The target is a ThiS family protein from Methanomassiliicoccales: MTKVLFRTYGHPTHLVGGGQMDIEFPGVTVKDLLDELIKTFGDPMRKILYPKDGKFSEMLYVLINGSNMSYLDGLSSRLKDGDVVAVLPITAGG

The starting binder is an antibody Fv: VH: EVQLVESGGGLVQPGRSLRLSCAASGFTSSSFIMHWVRQAPGKGLEWVSGILWSVDFEGYADSVKGRFTISRDNAKNSLYLQMNSLRAEDTALYYCAKMTVKTLGIKRLDVVWGQGTMVTVSS VL: DIQMTQSPSSVSASVGDRVTITCRATQGIKKGLAWYQQKPGKAPKLLIYAASTLQSGVPSRFSGSGSGTDFTLTISSLQPEDFATYYCQQLLSFNSTFGGGTKVEIK

Predicted starting complex, target first:
């Protein structure tokens, strides 16, 4: 189990109830975290993260401790206990 | 085409405040980051601050954190830098820059710069 | 913040020379690196992003390589218009810091 601080900005804040939460999940990757978020928050979260079948949103900027996951290993980027994962919409309303 | 025009620079005494503006034209989306980058006379580029155009998420260089505040007014297509407690080492030409990304810089990156506004902090 | 160290700080070279400039990050940044050219009195110009991708309109004599912490900008045959200062910038973090610059001067 890996435990991180999950932060949201803009639209996803509505689902998380205050914009941040500690989350514990099985696995070590960003994808594993997102699977747990979908399990926790259901289809509304899935539609935010994967608005096109199986493809992670091109409208979200994901930071791991301030670092852009796209310059790491994307969804395969590894997380460790205490990491801060922020999800930011790149476009308003997107 | 995107054009950026900085203003608000000038000569100011240490400890005083100054507000820089960056007027933008030609924006066609909100998928970009706006930056302030400064360059002291004869020195290199220093990233100062950045803000997402879509949401209130910003960052600051350690050298200015707590003294400078970046802000935006999307209705006016304007970026601002409020500079408080100015020091001699803040003397620089201040550029605003627009960084347009596709897949956050992996597939495409474009950067548009203004011409800069000069800030001189001296007694 | 990730620190970026460029070397050399300056290089004297002749037209036609091969010039190599290096940039080192204090932590791995994979391919999150851009290179800029700046001429006196002008704003910087983006040359290369994603470590090795040439920006549109940039001559093919410019190339970038590297991954992780060590990066290289190469000018294969220096031209008169290439005398300028070159900067790297890491784009891994939102606080996207620059290297100290490398001035390329006429010998």

The site takes in target strand residues Y9, Y61, L63, L88 and P89, a short helix from M69 to D73, and neighbouring loops. The antibody's CDR-H2 lies on the strands, while CDR-H3 and the light chain gather around the helix. Numbering is sequential along each chain rather than by an antibody scheme. All structures and outcomes here are computed predictions, with no binding measured.

Round 1 makes light-chain L92E in CDR-L3, where the leucine rests against target S67, Y71 and L72 and shares a backbone hydrogen bond with N68. The variant comes out far behind in the prediction, with no reliable binding pose. A carboxylate probably sits poorly on this largely nonpolar patch.

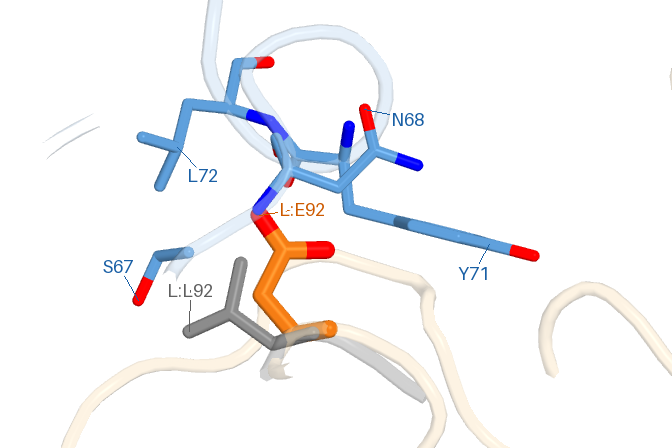
Light-chain L92E is overlaid on the earlier pose near target S67, N68, Y71 and L72, with the old side chain gray, the new one orange and target residues blue. Throughout, dashed lines are the polar contacts of just the one model drawn; only those that persist from model to model count as bonds in the text.

Round 2, again from the starting antibody, tries light-chain G32M at a CDR-L1 glycine that grazes target Y71. This is predicted to destabilize the complex greatly, and the docking becomes uncertain. There may be no room for a long side chain, or the loop may need glycine's flexibility.

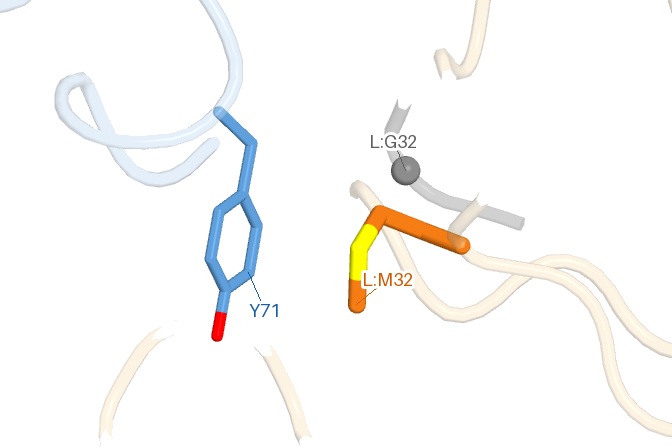
Light-chain G32M is shown beside target Y71.

In round 3, light-chain I29W replaces another CDR-L1 residue that only brushes target Y71. It comes out ahead in the prediction and becomes the working design. The tryptophan lies against Y71, while light-chain K30 gives up its packing on target Y71 and L72. The larger ring plausibly closes a gap that isoleucine left open.

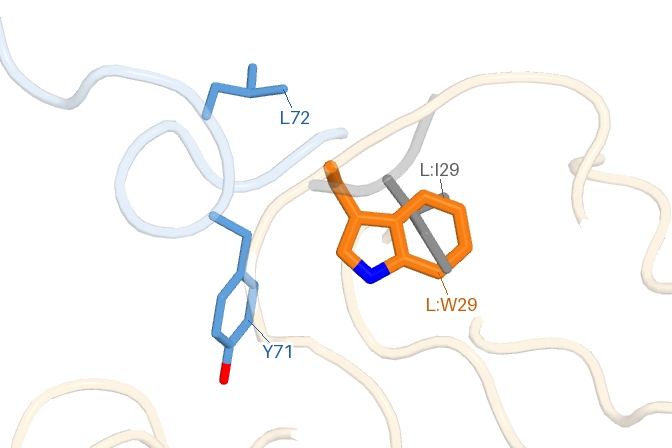
Light-chain I29W appears with target Y71 and L72.

Round 4 pairs heavy-chain S31T+F57W. S31 in CDR-H1 touches target T91, and F57 in CDR-H2 covers target Y9, L63 and L88. The pair falls far behind the working design in the prediction and cannot be placed with confidence. Tryptophan may be too bulky for that patch, but neither mutation is tested alone.

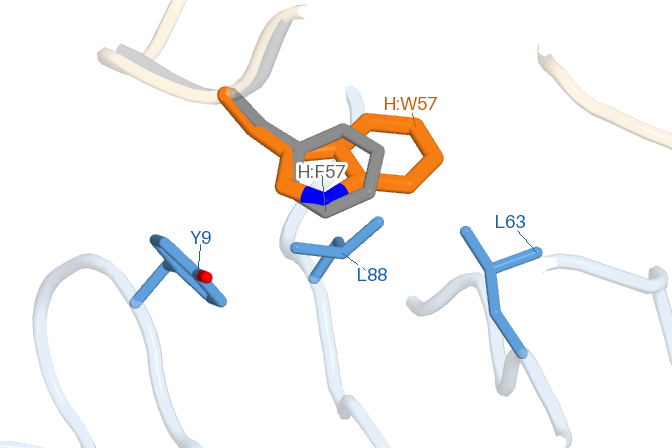
Heavy-chain F57W is overlaid on the earlier pose against target Y9, L63 and L88.

Round 5 introduces light-chain L91D in CDR-L3, where the leucine now makes only glancing contact with target Y71. The mutation is predicted to stabilize the complex greatly and joins I29W in the working design. The aspartate both packs against Y71 and hydrogen bonds to it, so the tyrosine seems to favor a polar partner here.

The heavy chain adjusts too: its S30 bonds to the backbone of target I90, its S54 packs on I90, and its I33 meets target Y61 as its L104 leaves that ring. These shifts may contribute to the gain.

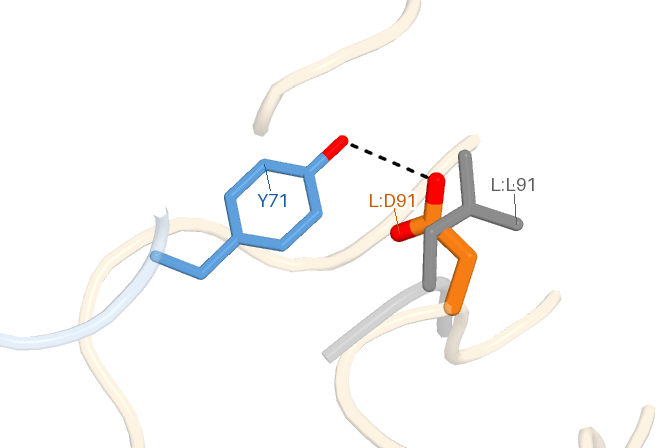
Light-chain L91D is shown with target Y71.

Round 6 makes heavy-chain V55S, at a CDR-H2 valine leaning on target Y9. The prediction puts it far behind, without a dependable pose. A small polar serine presumably cannot replace the valine's nonpolar contact with the ring.

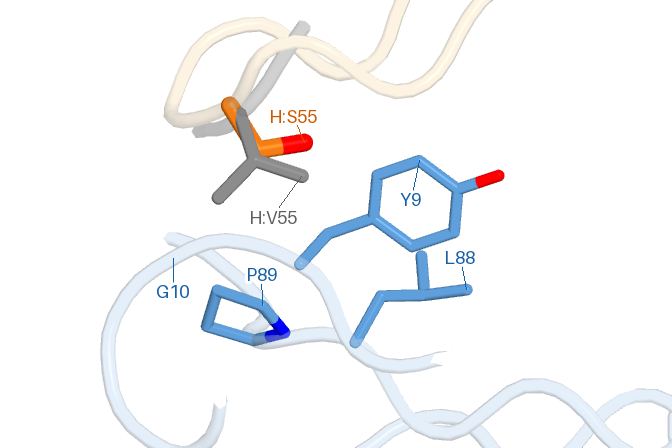
Heavy-chain V55S is drawn among target Y9, G10, L88 and P89.

Round 7 combines heavy-chain F57L + light-chain D91K, changing both the ring over target Y9, L63 and L88 and the hydrogen-bond partner of target Y71. A large destabilization is predicted, and no clear arrangement emerges. Leucine offers less surface and lysine reverses the charge, so either could be responsible.

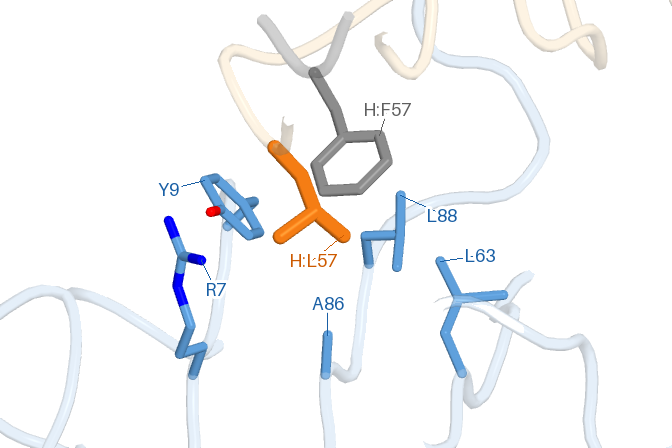
Heavy-chain F57L is shown near target Y9, L63 and L88.

Round 8 makes heavy-chain T103S+L109I in CDR-H3. T103 hydrogen bonds to the backbone of target E58 and touches Y61, while L109 hardly reaches target Y71. The variant comes out far behind in the prediction. S103 keeps only faint contacts, I109 remains marginal, and heavy-chain S30 loses its bond to target I90. Threonine's methyl may help hold its hydroxyl in place, though a cost from L109I cannot be excluded.

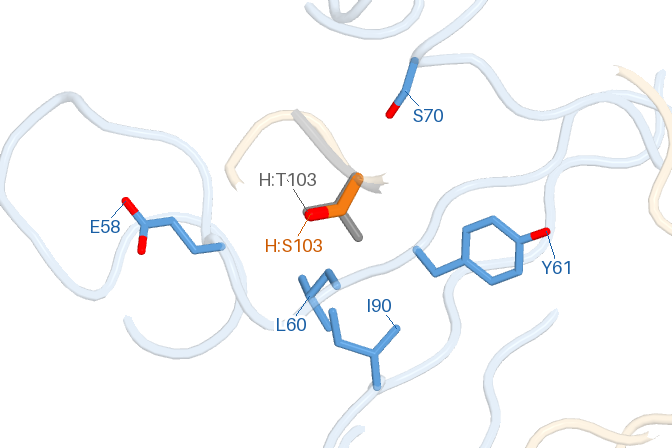
Heavy-chain T103S appears with target E58, L60, Y61, S70 and I90.

Round 9 tries light-chain K30H. In the current working design, this CDR-L1 lysine forms a salt bridge with target D73, packs on Y71 and L72, and shares a backbone hydrogen bond with Y71. The prediction comes out about level, and lysine stays. Histidine only skims Y71 and L72, but heavy-chain S31 gains a backbone bond to target I90 and heavy-chain L104 reaches target G74. Those gains may offset the loss, or the salt bridge may be worth little.

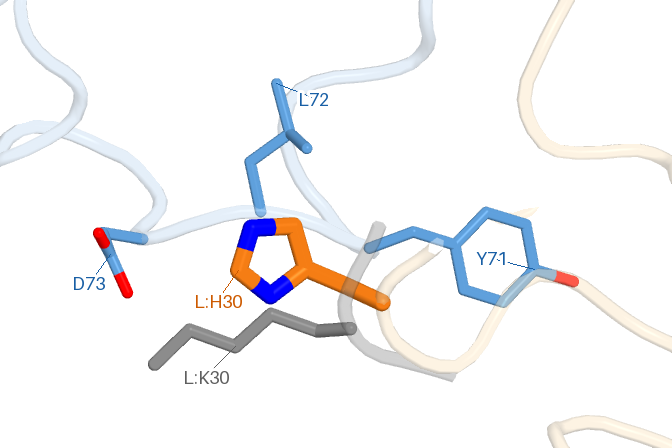
Light-chain K30H is shown by target Y71, L72 and D73.

Round 10 makes light-chain K30R+G32E, altering the lysine paired with target D73 and the glycine beside target Y71. Together they are predicted to destabilize the complex severely, leaving no trustworthy pose. Given G32M, the loss of glycine is the likelier cause.

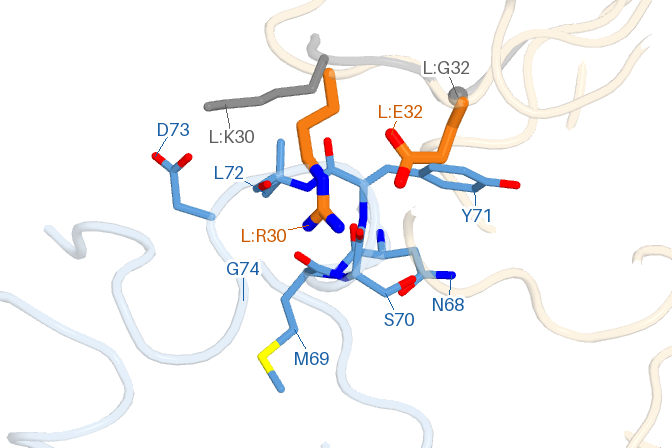
Light-chain K30R+G32E is overlaid on the earlier pose along target N68 to G74.

In round 11, heavy-chain I33F changes a CDR-H1 residue that sits on target Y61. It lands far behind in the prediction, with its placement unresolved. A rigid phenyl ring probably crowds a space that suits isoleucine.

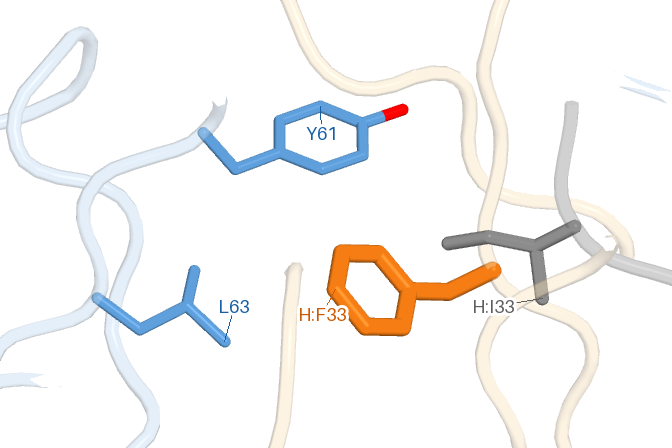
Heavy-chain I33F is drawn with target Y61 and L63.

Round 12 pairs heavy-chain S31R+K102I. S31 now touches target I90 and bonds to its backbone, while K102 in CDR-H3 lies against target Y71 and uses its own backbone to bond to N68 and S70. The pair comes out ahead in the prediction, and both mutations enter the working design.

R31 packs on target M59 and I90, and I102 keeps the N68 bond and Y71 contact. The bond to target S70 now comes from the backbone of heavy-chain L104, and heavy-chain T103 no longer packs on target Y61. Arginine's reach and isoleucine's nonpolar surface could each help, but their effects cannot be separated.

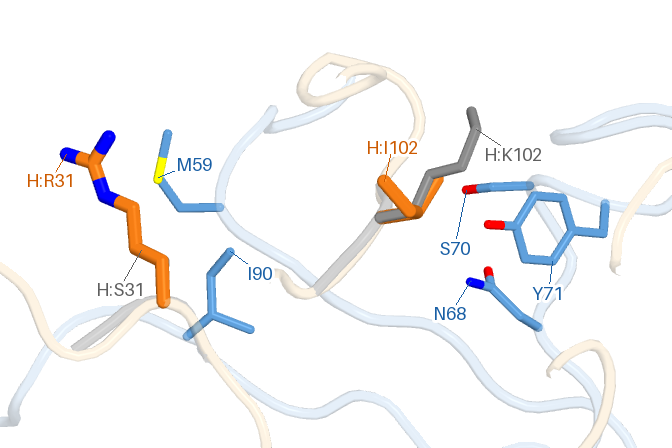
Heavy-chain S31R+K102I is shown with target M59, N68, S70, Y71 and I90.

Round 13 tests light-chain K30R alone, where the lysine's contact is now just the salt bridge to target D73. Predicted stability is essentially unchanged, so lysine is retained. Arginine keeps the bridge and adds contact with target L72, to no evident benefit. This tolerance points further toward G32E as the problem in round 10.

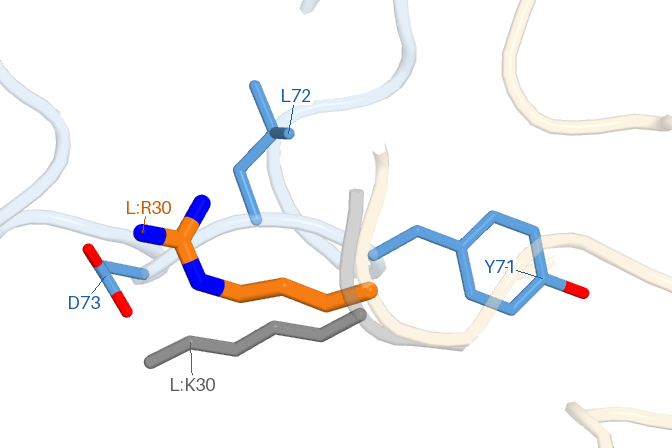
Light-chain K30R appears beside target Y71, L72 and D73.

Round 14 makes heavy-chain F57Y at the ring covering target Y9, L63 and L88. It roughly ties with the working design in the prediction and is not carried forward. Tyrosine covers the same residues, suggesting that the ring does the work and the hydroxyl is simply accommodated.

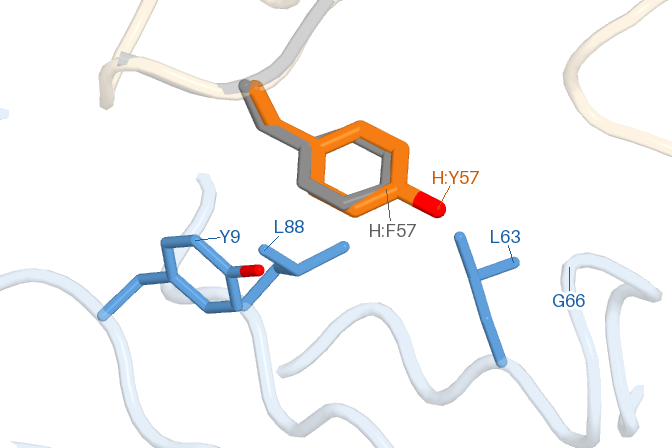
Heavy-chain F57Y is shown against target Y9, L63, G66 and L88.

Round 15 combines heavy-chain V55I + light-chain F94Y. The valine contacts target Y9, while the CDR-L3 phenylalanine packs on target Y61 and shares a backbone hydrogen bond with G66. The prediction places the pair far behind, with no convincing pose. Both additions are small, so at least one site may be tightly packed.

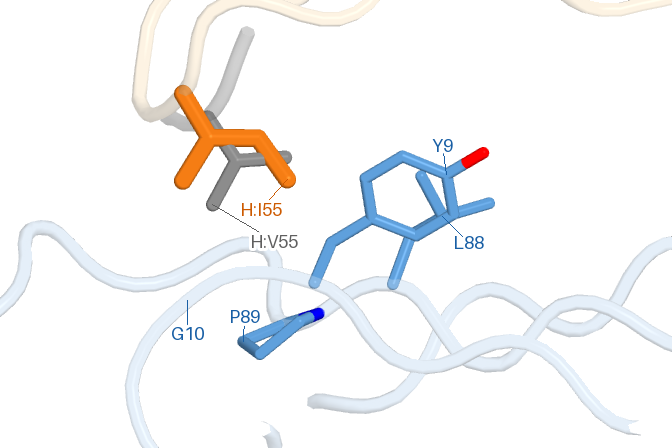
Heavy-chain V55I is overlaid on the earlier pose near target Y9, G10, L88 and P89.

Round 16 makes light-chain L92W+F94S. L92 touches target S67 and L72, F94 touches target Y61, and their backbones bond to target N68 and G66 respectively. The pair is predicted to destabilize the complex greatly, and the pose is undetermined. Crowding by tryptophan, loss of the phenyl ring, or both could explain it.

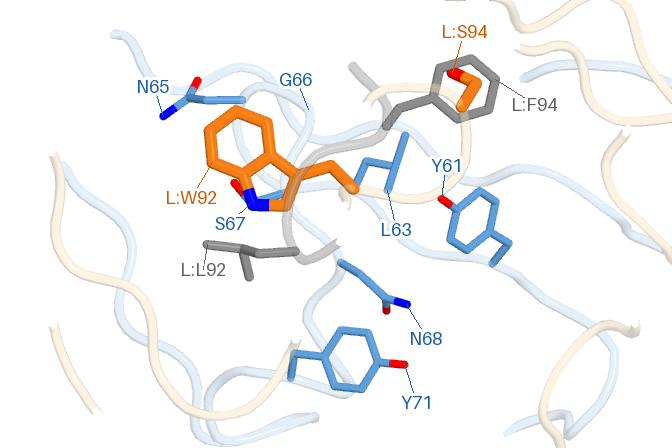
Light-chain L92W+F94S is overlaid on the earlier pose near target Y61, G66, S67, N68 and Y71.

The best design overall, far ahead of the start in the prediction, carries heavy-chain S31R+K102I and light-chain I29W+L91D: VH: EVQLVESGGGLVQPGRSLRLSCAASGFTSSRFIMHWVRQAPGKGLEWVSGILWSVDFEGYADSVKGRFTISRDNAKNSLYLQMNSLRAEDTALYYCAKMTVITLGIKRLDVVWGQGTMVTVSS VL: DIQMTQSPSSVSASVGDRVTITCRATQGWKKGLAWYQQKPGKAPKLLIYAASTLQSGVPSRFSGSGSGTDFTLTISSLQPEDFATYYCQQDLSFNSTFGGGTKVEIK

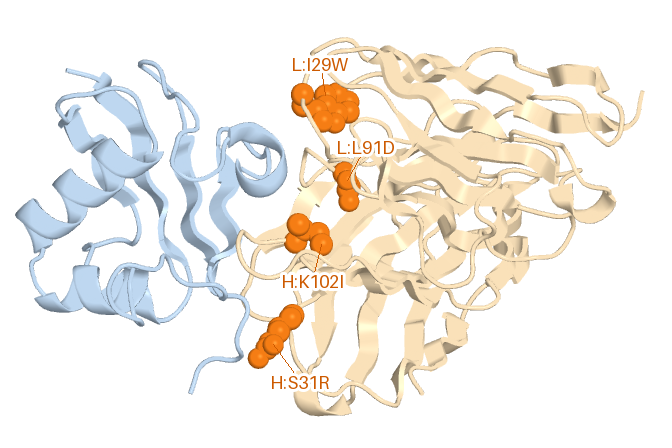
The whole final complex shows the target in pale blue and the binder in pale orange, with side chains changed from the start as orange spheres.

The predictions favor a binder that surrounds target Y71 with packing and a hydrogen-bond partner, most clearly aspartate at light-chain 91. Light-chain W29 also helps when introduced, although its Y71 packing is not among the final contacts. Heavy-chain R31 and I102 are favored as a pair, the first on target M59 and I90 and the second on Y71.

On the target's strands, they favor closely fitted nonpolar side chains: heavy-chain V55 on Y9, phenylalanine or tyrosine at heavy-chain 57 over Y9, L63 and L88, and heavy-chain I33 and light-chain F94 on Y61. Heavy-chain L104 and light-chain L92 pack around the helix, while heavy-chain S30, S54 and T103 and the CDR-L3 backbone hydrogen bond to the target's main chain.

Light-chain 30 tolerates lysine, arginine or histidine. The predictions argue against a long side chain at light-chain 32, glutamate at light-chain 92, serine at heavy-chain 55 and phenylalanine at heavy-chain 33. Paired mutations also suggest caution with even conservative changes at heavy-chain 55 and 103 and light-chain 94.